The target was a bacterial hydrogenase maturation protease.

Target sequence: MILIIAYGNSLRRDDGAGLVLAEVLERVWKDRRLEVHLESVHQLTPELAETIAGEQVSAVVFVDTRVVDPGVDNLKVQTRPLPPPENPSASMGHHVSPEVLMAYARYLYHKTPPAWLVTAPGVDFDHGEGLSQVALHALSGVPDFLRSLPCDWPLGPSRE

Starting nanobody, numbered sequentially along the chain: QVQLVESGGGSVQAGGSLRLSCAASGSISSIDAMGWFRQAPGKEREGVAALNTGLDETYYANSVKGRFTVSLDNAKNTVYLQMNSLKPEDTALYYCAAGMTLSYFGNPIIVYVYWGQGTQVTVSA

In silico complex, binder last:
Amino acid sequence: MILIIAYGNSLRRDDGAGLVLAEVLERVWKDRRLEVHLESVHQLTPELAETIAGEQVSAVVFVDTRVVDPGVDNLKVQTRPLPPPENPSASMGHHVSPEVLMAYARYLYHKTPPAWLVTAPGVDFDHGEGLSQVALHALSGVPDFLRSLPCDWPLGPSRE
Amino acid sequence: QVQLVESGGGSVQAGGSLRLSCAASGSISSIDAMGWFRQAPGKEREGVAALNTGLDETYYANSVKGRFTVSLDNAKNTVYLQMNSLKPEDTALYYCAAGMTLSYFGNPIIVYVYWGQGTQVTVSA
């Protein structure tokens, strides 16, 4: 099963682009007959580490908005792997990140599924309804984004 | 793996009619919106007409209301655009698009994630 964890903060920004991207990913993967679960939250919390550590979780995909300058930055959906979980004492900050959650899953539950961060571009974080044209255009590229990756991503080439 | 294939474009004189077709195939179970967009040279792409079964709504651009009609054949997964009383300003590349109704801070939005290659419509004065 692919676990998608999408998070977005504030009503006044393109900060919702990651939440929408996660819904698009969920539906596209379900159409491909993949087992997917989506957790959409306003902010990451430590309790998500138990969800990440579930026996059925084969990969974790965190989805967020990336602030971009459309004159200079890449305006496409991007992904990067998360590094292996660090020692929990090294990750004892006062805010929860994807890296901290993966460390909690390792420390508290002895589970280290592969993890990825996927980001949608955002350019408009002021008050207003809807997504910017930059964000919407990037979302229309999700099928091409997935085609550019190994066909079994995020589950890896050895999973059947 | 949704594929959209447009047909029915061509050249016509002002006052004439054309009917565009767009057949959808592949994994379409998540699709609840289908519609038509157009882009004239030097202009931004604009929405023309759409059907949204997720919102139970039909949309028309003000410039085409009363002249264009969008319809859907669910059995064939085909959306049609009947274009009547065509004007030279309707000249554009017409794209079929398919998408989904998603939630955005408690409000519905439509995200068109699948696009056809487009079919040219040319209206002579």

All structures and binding effects described here were predicted by computation, and none was measured.

## Variant 1: p.Val113Glu

The mutation p.Val113Glu, in the binder's CDR3 loop, made the modelled interaction much weaker. Val113 had lightly touched target Val24, Leu139, Ser140 and Pro143, whereas the variant could not be placed reliably on the target. A charged carboxylate was probably costly to bury against this largely nonpolar patch. The starting design remained the parent sequence.

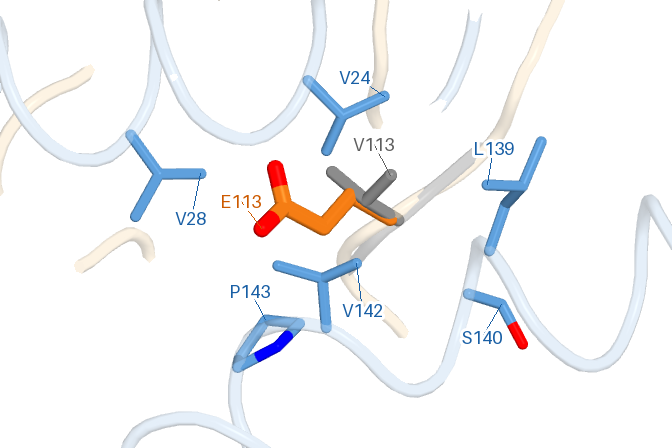
The p.Val113Glu variant laid onto the earlier pose near target Val24, Leu139, Ser140 and Pro143, with the old side chain gray, the new one orange and target residues blue. Here and below, any dashes link polar atoms that lie close in one sampled model; the text follows the consensus of the predictions, so the two can differ.

## Variant 2: p.Asn107Trp

With p.Asn107Trp in CDR3, the modelled interaction became much weaker, and the mutation was discarded. Asn107 had only grazed target Glu129, and no dependable binding pose emerged with tryptophan. The large indole may have been hard to accommodate in this loop, although so faint an original contact explained little.

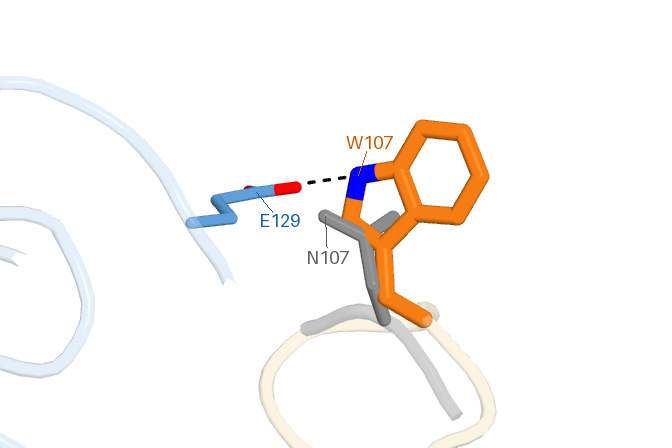
Mutation p.Asn107Trp beside target Glu129.

## Variant 3: p.Ser30Gly

The modelled interaction got weaker with p.Ser30Gly in CDR1. Ser30 had rested against target Arg27 and hydrogen-bonded to target Asp31, while the variant's placement was uncertain. Glycine lacks the hydroxyl and makes a backbone more flexible, and either change could have loosened this loop's hold. Serine stayed.

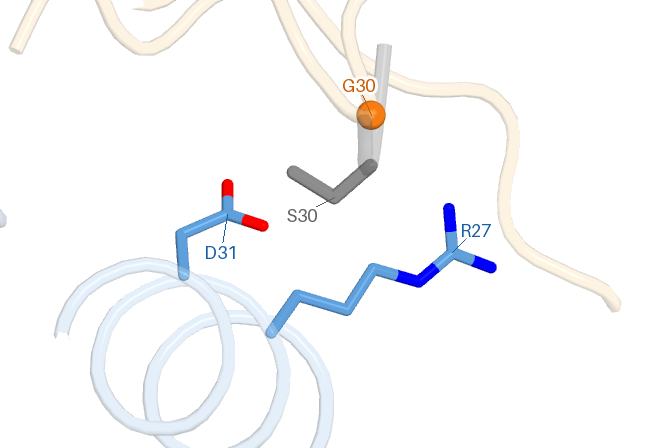
Mutation p.Ser30Gly with target Arg27 and Asp31.

## Variant 4: p.Gly106Thr

Introducing p.Gly106Thr into CDR3 strengthened the modelled interaction. Gly106 had made no consistent contact, but threonine hydrogen-bonded to target Glu129 through both backbone and side chain. A hydroxyl suits a carboxylate partner, and the branched residue may also have steadied the loop.

Nearby contacts shifted too. Binder Leu102 and Phe105 gained packing with target Val20, and binder Tyr104 with target Leu19. Leu102 left target Arg27, and hydrogen bonds were lost between the binder's Ser103 backbone and target Glu23, and between Tyr104 and the target's Arg13 backbone. This variant became the parent sequence.

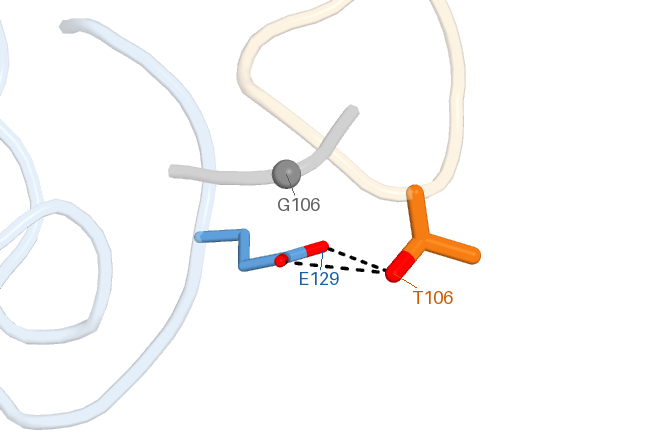
Mutation p.Gly106Thr near target Glu129, with the old binder laid onto the new pose.

## Variant 5: p.Asn107His

The CDR3 mutation p.Asn107His left the modelled interaction essentially unchanged. Histidine brushed target Glu129 just as asparagine had, suggesting that a modest ring fitted here without adding anything useful. It was not carried forward.

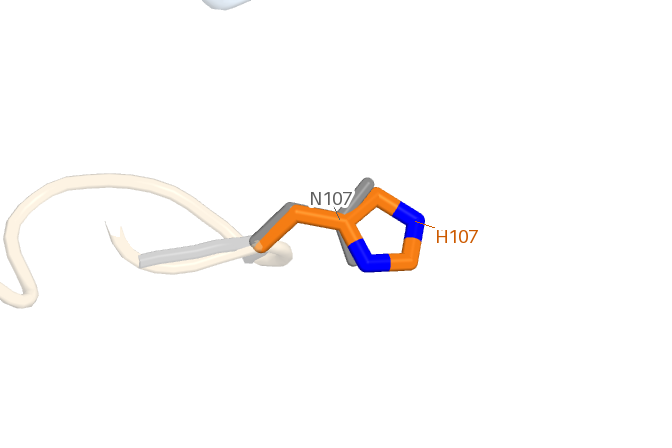
Mutation p.Asn107His, with no target residue close enough to be drawn.

## Variant 6: p.Met100Leu

A weaker modelled interaction followed p.Met100Leu in CDR3. Both side chains lay against target Val24 and Arg27, but in CDR1, Ser29 lost its hydrogen bond to target Asp31 and Ser30 lost its packing with Arg27. The shorter, branched leucine may have altered how the neighboring loop sat on the target helix. Methionine was retained.

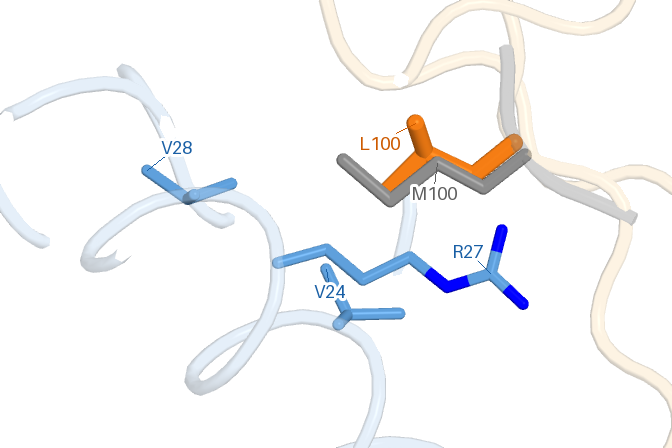
Mutation p.Met100Leu among target Val24, Arg27 and Val28.

## Variant 7: p.Ile28Tyr

After p.Ile28Tyr in CDR1, the modelled interaction was about as strong as before. Ile28 had no lasting contact with the target, and the larger tyrosine only just reached target Asp31. The position appeared peripheral, and the parent sequence kept isoleucine.

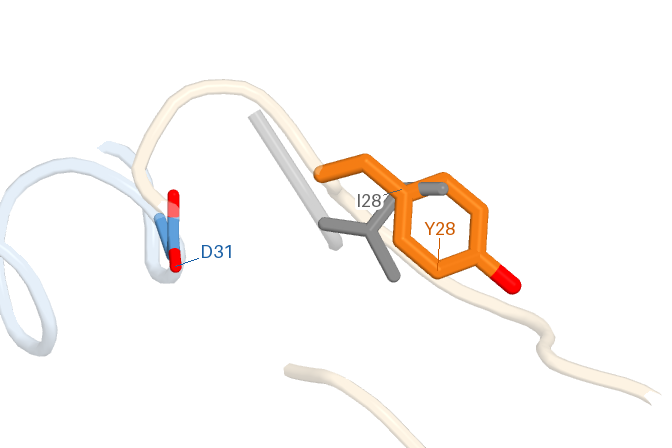
Mutation p.Ile28Tyr near target Asp31.

## Variant 8: p.Val113Leu

The modelled interaction grew stronger with p.Val113Leu in CDR3. In the parent sequence, valine packed against target Pro143, while leucine also engaged target Val24 and Ser140. Its extra carbon probably let it fill more of the space between the target helices without introducing a charge, as glutamate had. Leu113 was carried forward.

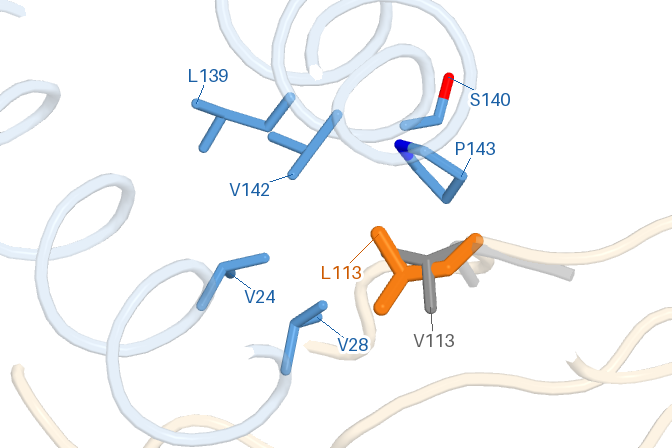
Mutation p.Val113Leu with target Val24, Leu139, Ser140 and Pro143.

## Variant 9: p.Ile109Leu

No appreciable change in the modelled interaction came from p.Ile109Leu in CDR3. Isoleucine had skimmed target Val20, Leu131 and Leu136, and leucine settled more closely against the latter two. This nonpolar surface seemed to accept either isomer, and Ile109 remained.

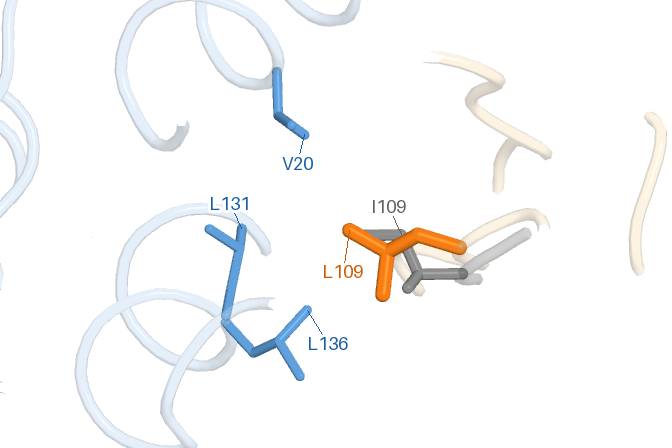
Mutation p.Ile109Leu beside target Val20, Leu131 and Leu136.

## Variant 10: p.Ser30Arg

In CDR1, p.Ser30Arg weakened the modelled interaction. Serine had packed against target Arg27 and made backbone and side-chain hydrogen bonds to target Asp31. Arginine touched both residues but formed neither bond. That loss, perhaps together with repulsion from target Arg27 and Lys30, could have outweighed any attraction to the aspartate. The mutation was dropped.

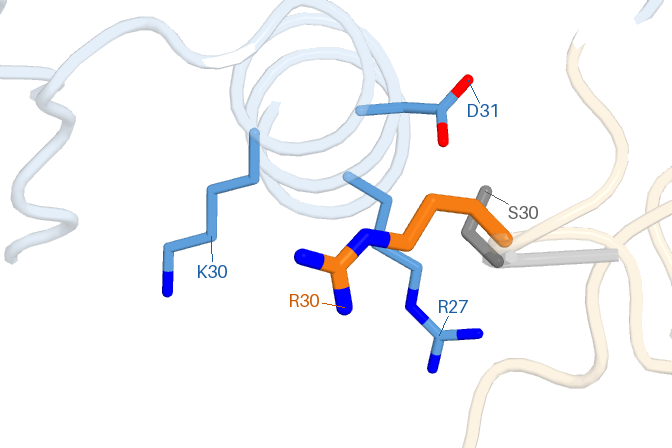
Mutation p.Ser30Arg with target Arg27, Lys30 and Asp31.

## Variant 11: p.Leu113Pro

The modelled interaction became far weaker with p.Leu113Pro in CDR3. Proline kept the contact with target Pro143 but lost those with Val24 and Ser140. Binder Val111 now met target Val24, and the backbone of binder Tyr112 hydrogen-bonded to Ser140, without making up the difference. Proline's short reach and constrained backbone were plausible causes, and leucine stayed.

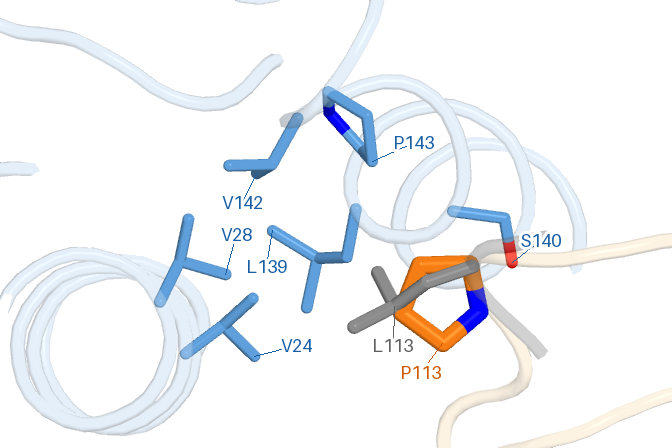
Mutation p.Leu113Pro near target Val24, Ser140 and Pro143.

## Variant 12: p.Phe105Tyr

With p.Phe105Tyr in CDR3, the modelled interaction held roughly steady. Either ring nestled against target Ser10, Val20, Glu129, Gly130 and Leu131. Neighboring binder Tyr104 gained a hydrogen bond to the backbone of target Leu19, with no evident benefit. The shared aromatic ring probably did the work, and Phe105 was kept.

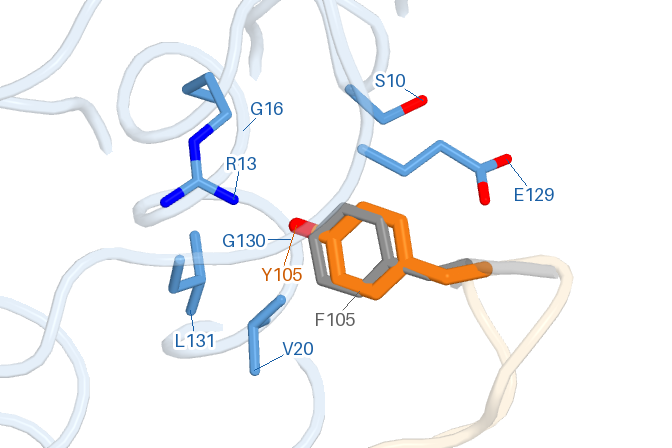
Mutation p.Phe105Tyr among target Ser10, Val20, Glu129, Gly130 and Leu131.

## Variant 13: p.Tyr104Leu

The CDR3 mutation p.Tyr104Leu gave a stronger modelled interaction. Tyrosine had lain against target Leu19, Val20 and Glu23 and hydrogen-bonded to target Ser40. Leucine kept Leu19 and Val20, gave up Glu23 and the hydrogen bond, and added target Ser10. A compact aliphatic group may have fitted better, and a hydrogen bond can be worth little when its partners must first shed water. This variant became the parent sequence.

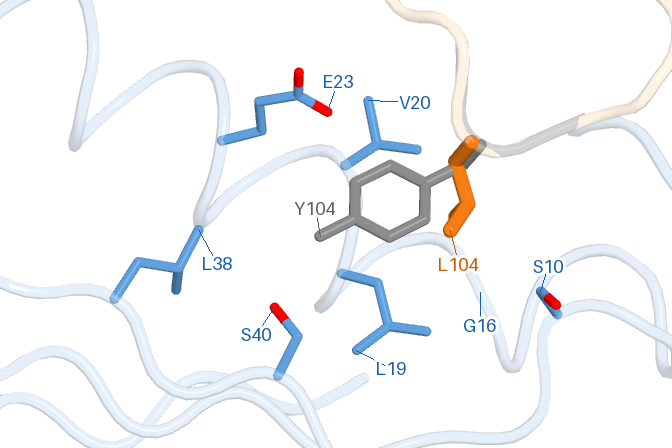
Mutation p.Tyr104Leu with target Ser10, Leu19, Val20, Glu23 and Ser40.

## Variant 14: p.Ser30Leu + p.Thr101Ile + p.Ser103Arg

Together, p.Ser30Leu + p.Thr101Ile + p.Ser103Arg made the modelled interaction stronger. In CDR1, Leu30 gave up serine's hydrogen bonds to target Asp31 and packed across target Arg27, Val28 and Asp31. Binder Ser27 gained a hydrogen bond to Asp31, and the backbone of binder Ser29 gained one to Arg27.

In CDR3, Ile101 only grazed Arg27, to which threonine had made a backbone hydrogen bond. Arg103 lightly touched target Glu23, whereas serine had lacked a steady partner. Broader CDR1 packing was a plausible explanation, but the mutations' contributions could not be separated. All three were carried forward.

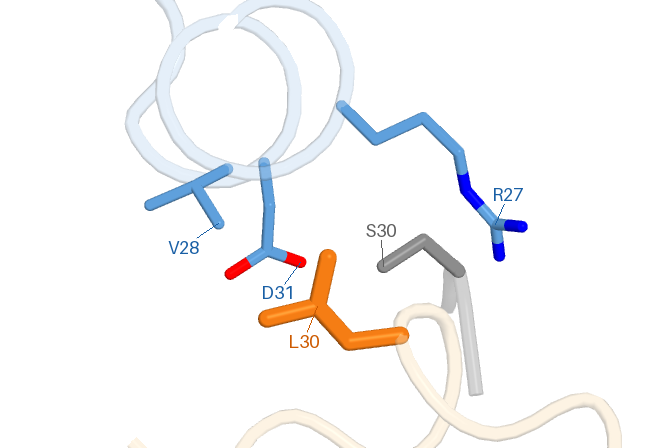
Mutation p.Ser30Leu beside target Arg27, Val28 and Asp31.

## Variant 15: p.Asn107Ile

The modelled interaction stayed much the same with p.Asn107Ile in CDR3. Isoleucine replaced a faint contact with target Glu129 by closer packing and a backbone hydrogen bond, but binder Phe105 lost its packing with target Val20 and Leu131. The gains and losses may have cancelled, and Asn107 remained.

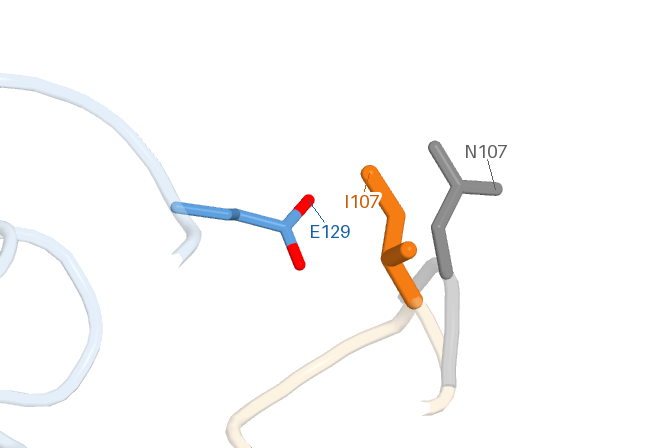
Mutation p.Asn107Ile next to target Glu129.

## Variant 16: p.Leu30Lys

A much weaker modelled interaction resulted from p.Leu30Lys in CDR1. Leucine had covered target Arg27, Val28 and Asp31, but lysine retained only Asp31. The hydrogen bonds from binder Ser27 to Asp31 and from the binder's Ser29 backbone to Arg27 also disappeared. As with arginine, a long, positive side chain seemed poorly suited to a site beside target Arg27. Leucine was kept.

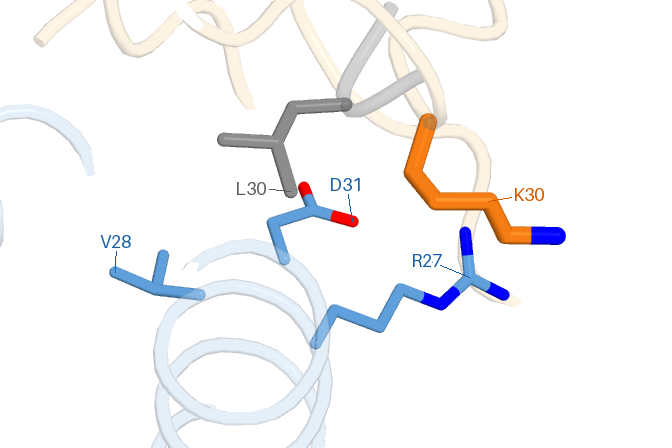
Mutation p.Leu30Lys with target Arg27, Val28 and Asp31.

## Variant 17: p.Leu102Ile

The mutation p.Leu102Ile in CDR3 made little difference to the modelled interaction. Both isomers rested on target Val20 and Glu23, so the position of the branch apparently mattered little. The parent sequence was unchanged.

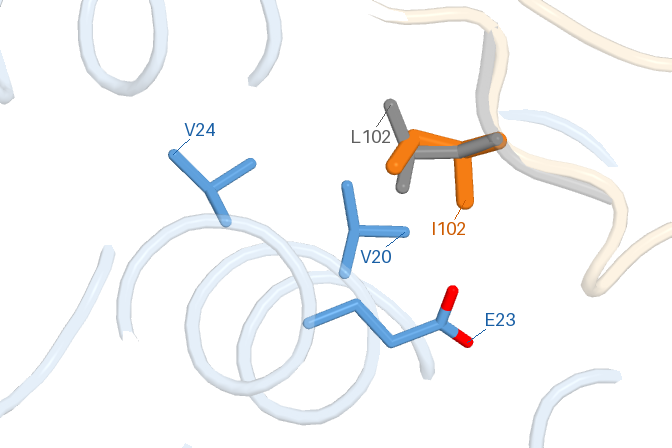
Mutation p.Leu102Ile near target Val20, Glu23 and Val24.

## The final design

Variant 14 was the best design overall, with a far stronger modelled interaction than the starting nanobody. It carried p.Ser30Leu + p.Thr101Ile + p.Ser103Arg + p.Tyr104Leu + p.Gly106Thr + p.Val113Leu.

Final sequence: QVQLVESGGGSVQAGGSLRLSCAASGSISLIDAMGWFRQAPGKEREGVAALNTGLDETYYANSVKGRFTVSLDNAKNTVYLQMNSLKPEDTALYYCAAGMILRLFTNPIIVYLYWGQGTQVTVSA

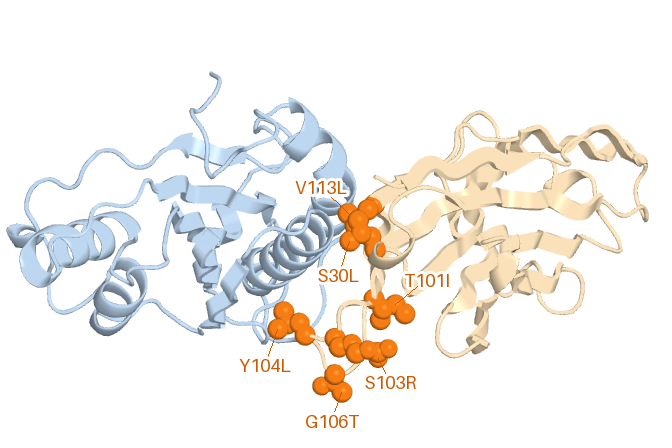
The whole final complex, with the target pale blue, the binder pale orange and the side chains that differ from the start as orange spheres.

## What the predictions favored

The predictions favored a largely nonpolar CDR3 surface. Leucine suited binder position 104, against target Ser10, Leu19 and Val20, and position 113, against target Val24, Ser140 and Pro143. Methionine was preferred to leucine at 100, beside target Val24 and Arg27. Phenylalanine or tyrosine served at 105, and leucine or isoleucine at 102 and 109. Binder Val111 and Tyr114 completed the packing at target Leu139 and Pro143.

Polar contacts flanked this surface. Threonine was favored at binder position 106, where it hydrogen-bonded to target Glu129. In CDR1, Ser27 and Ser29 bonded to target Asp31, Asp32 formed a salt bridge with target Arg27, and Leu30 packed alongside, although its advantage over serine was seen only in combination with other mutations.

The predictions argued against glutamate or proline at binder position 113, glycine or a positive side chain at 30, and tryptophan at 107. Overall, they favored uncharged side chains sized to fit the target's helices while preserving the binder's hydrogen bonds to target Asp31 and Glu129.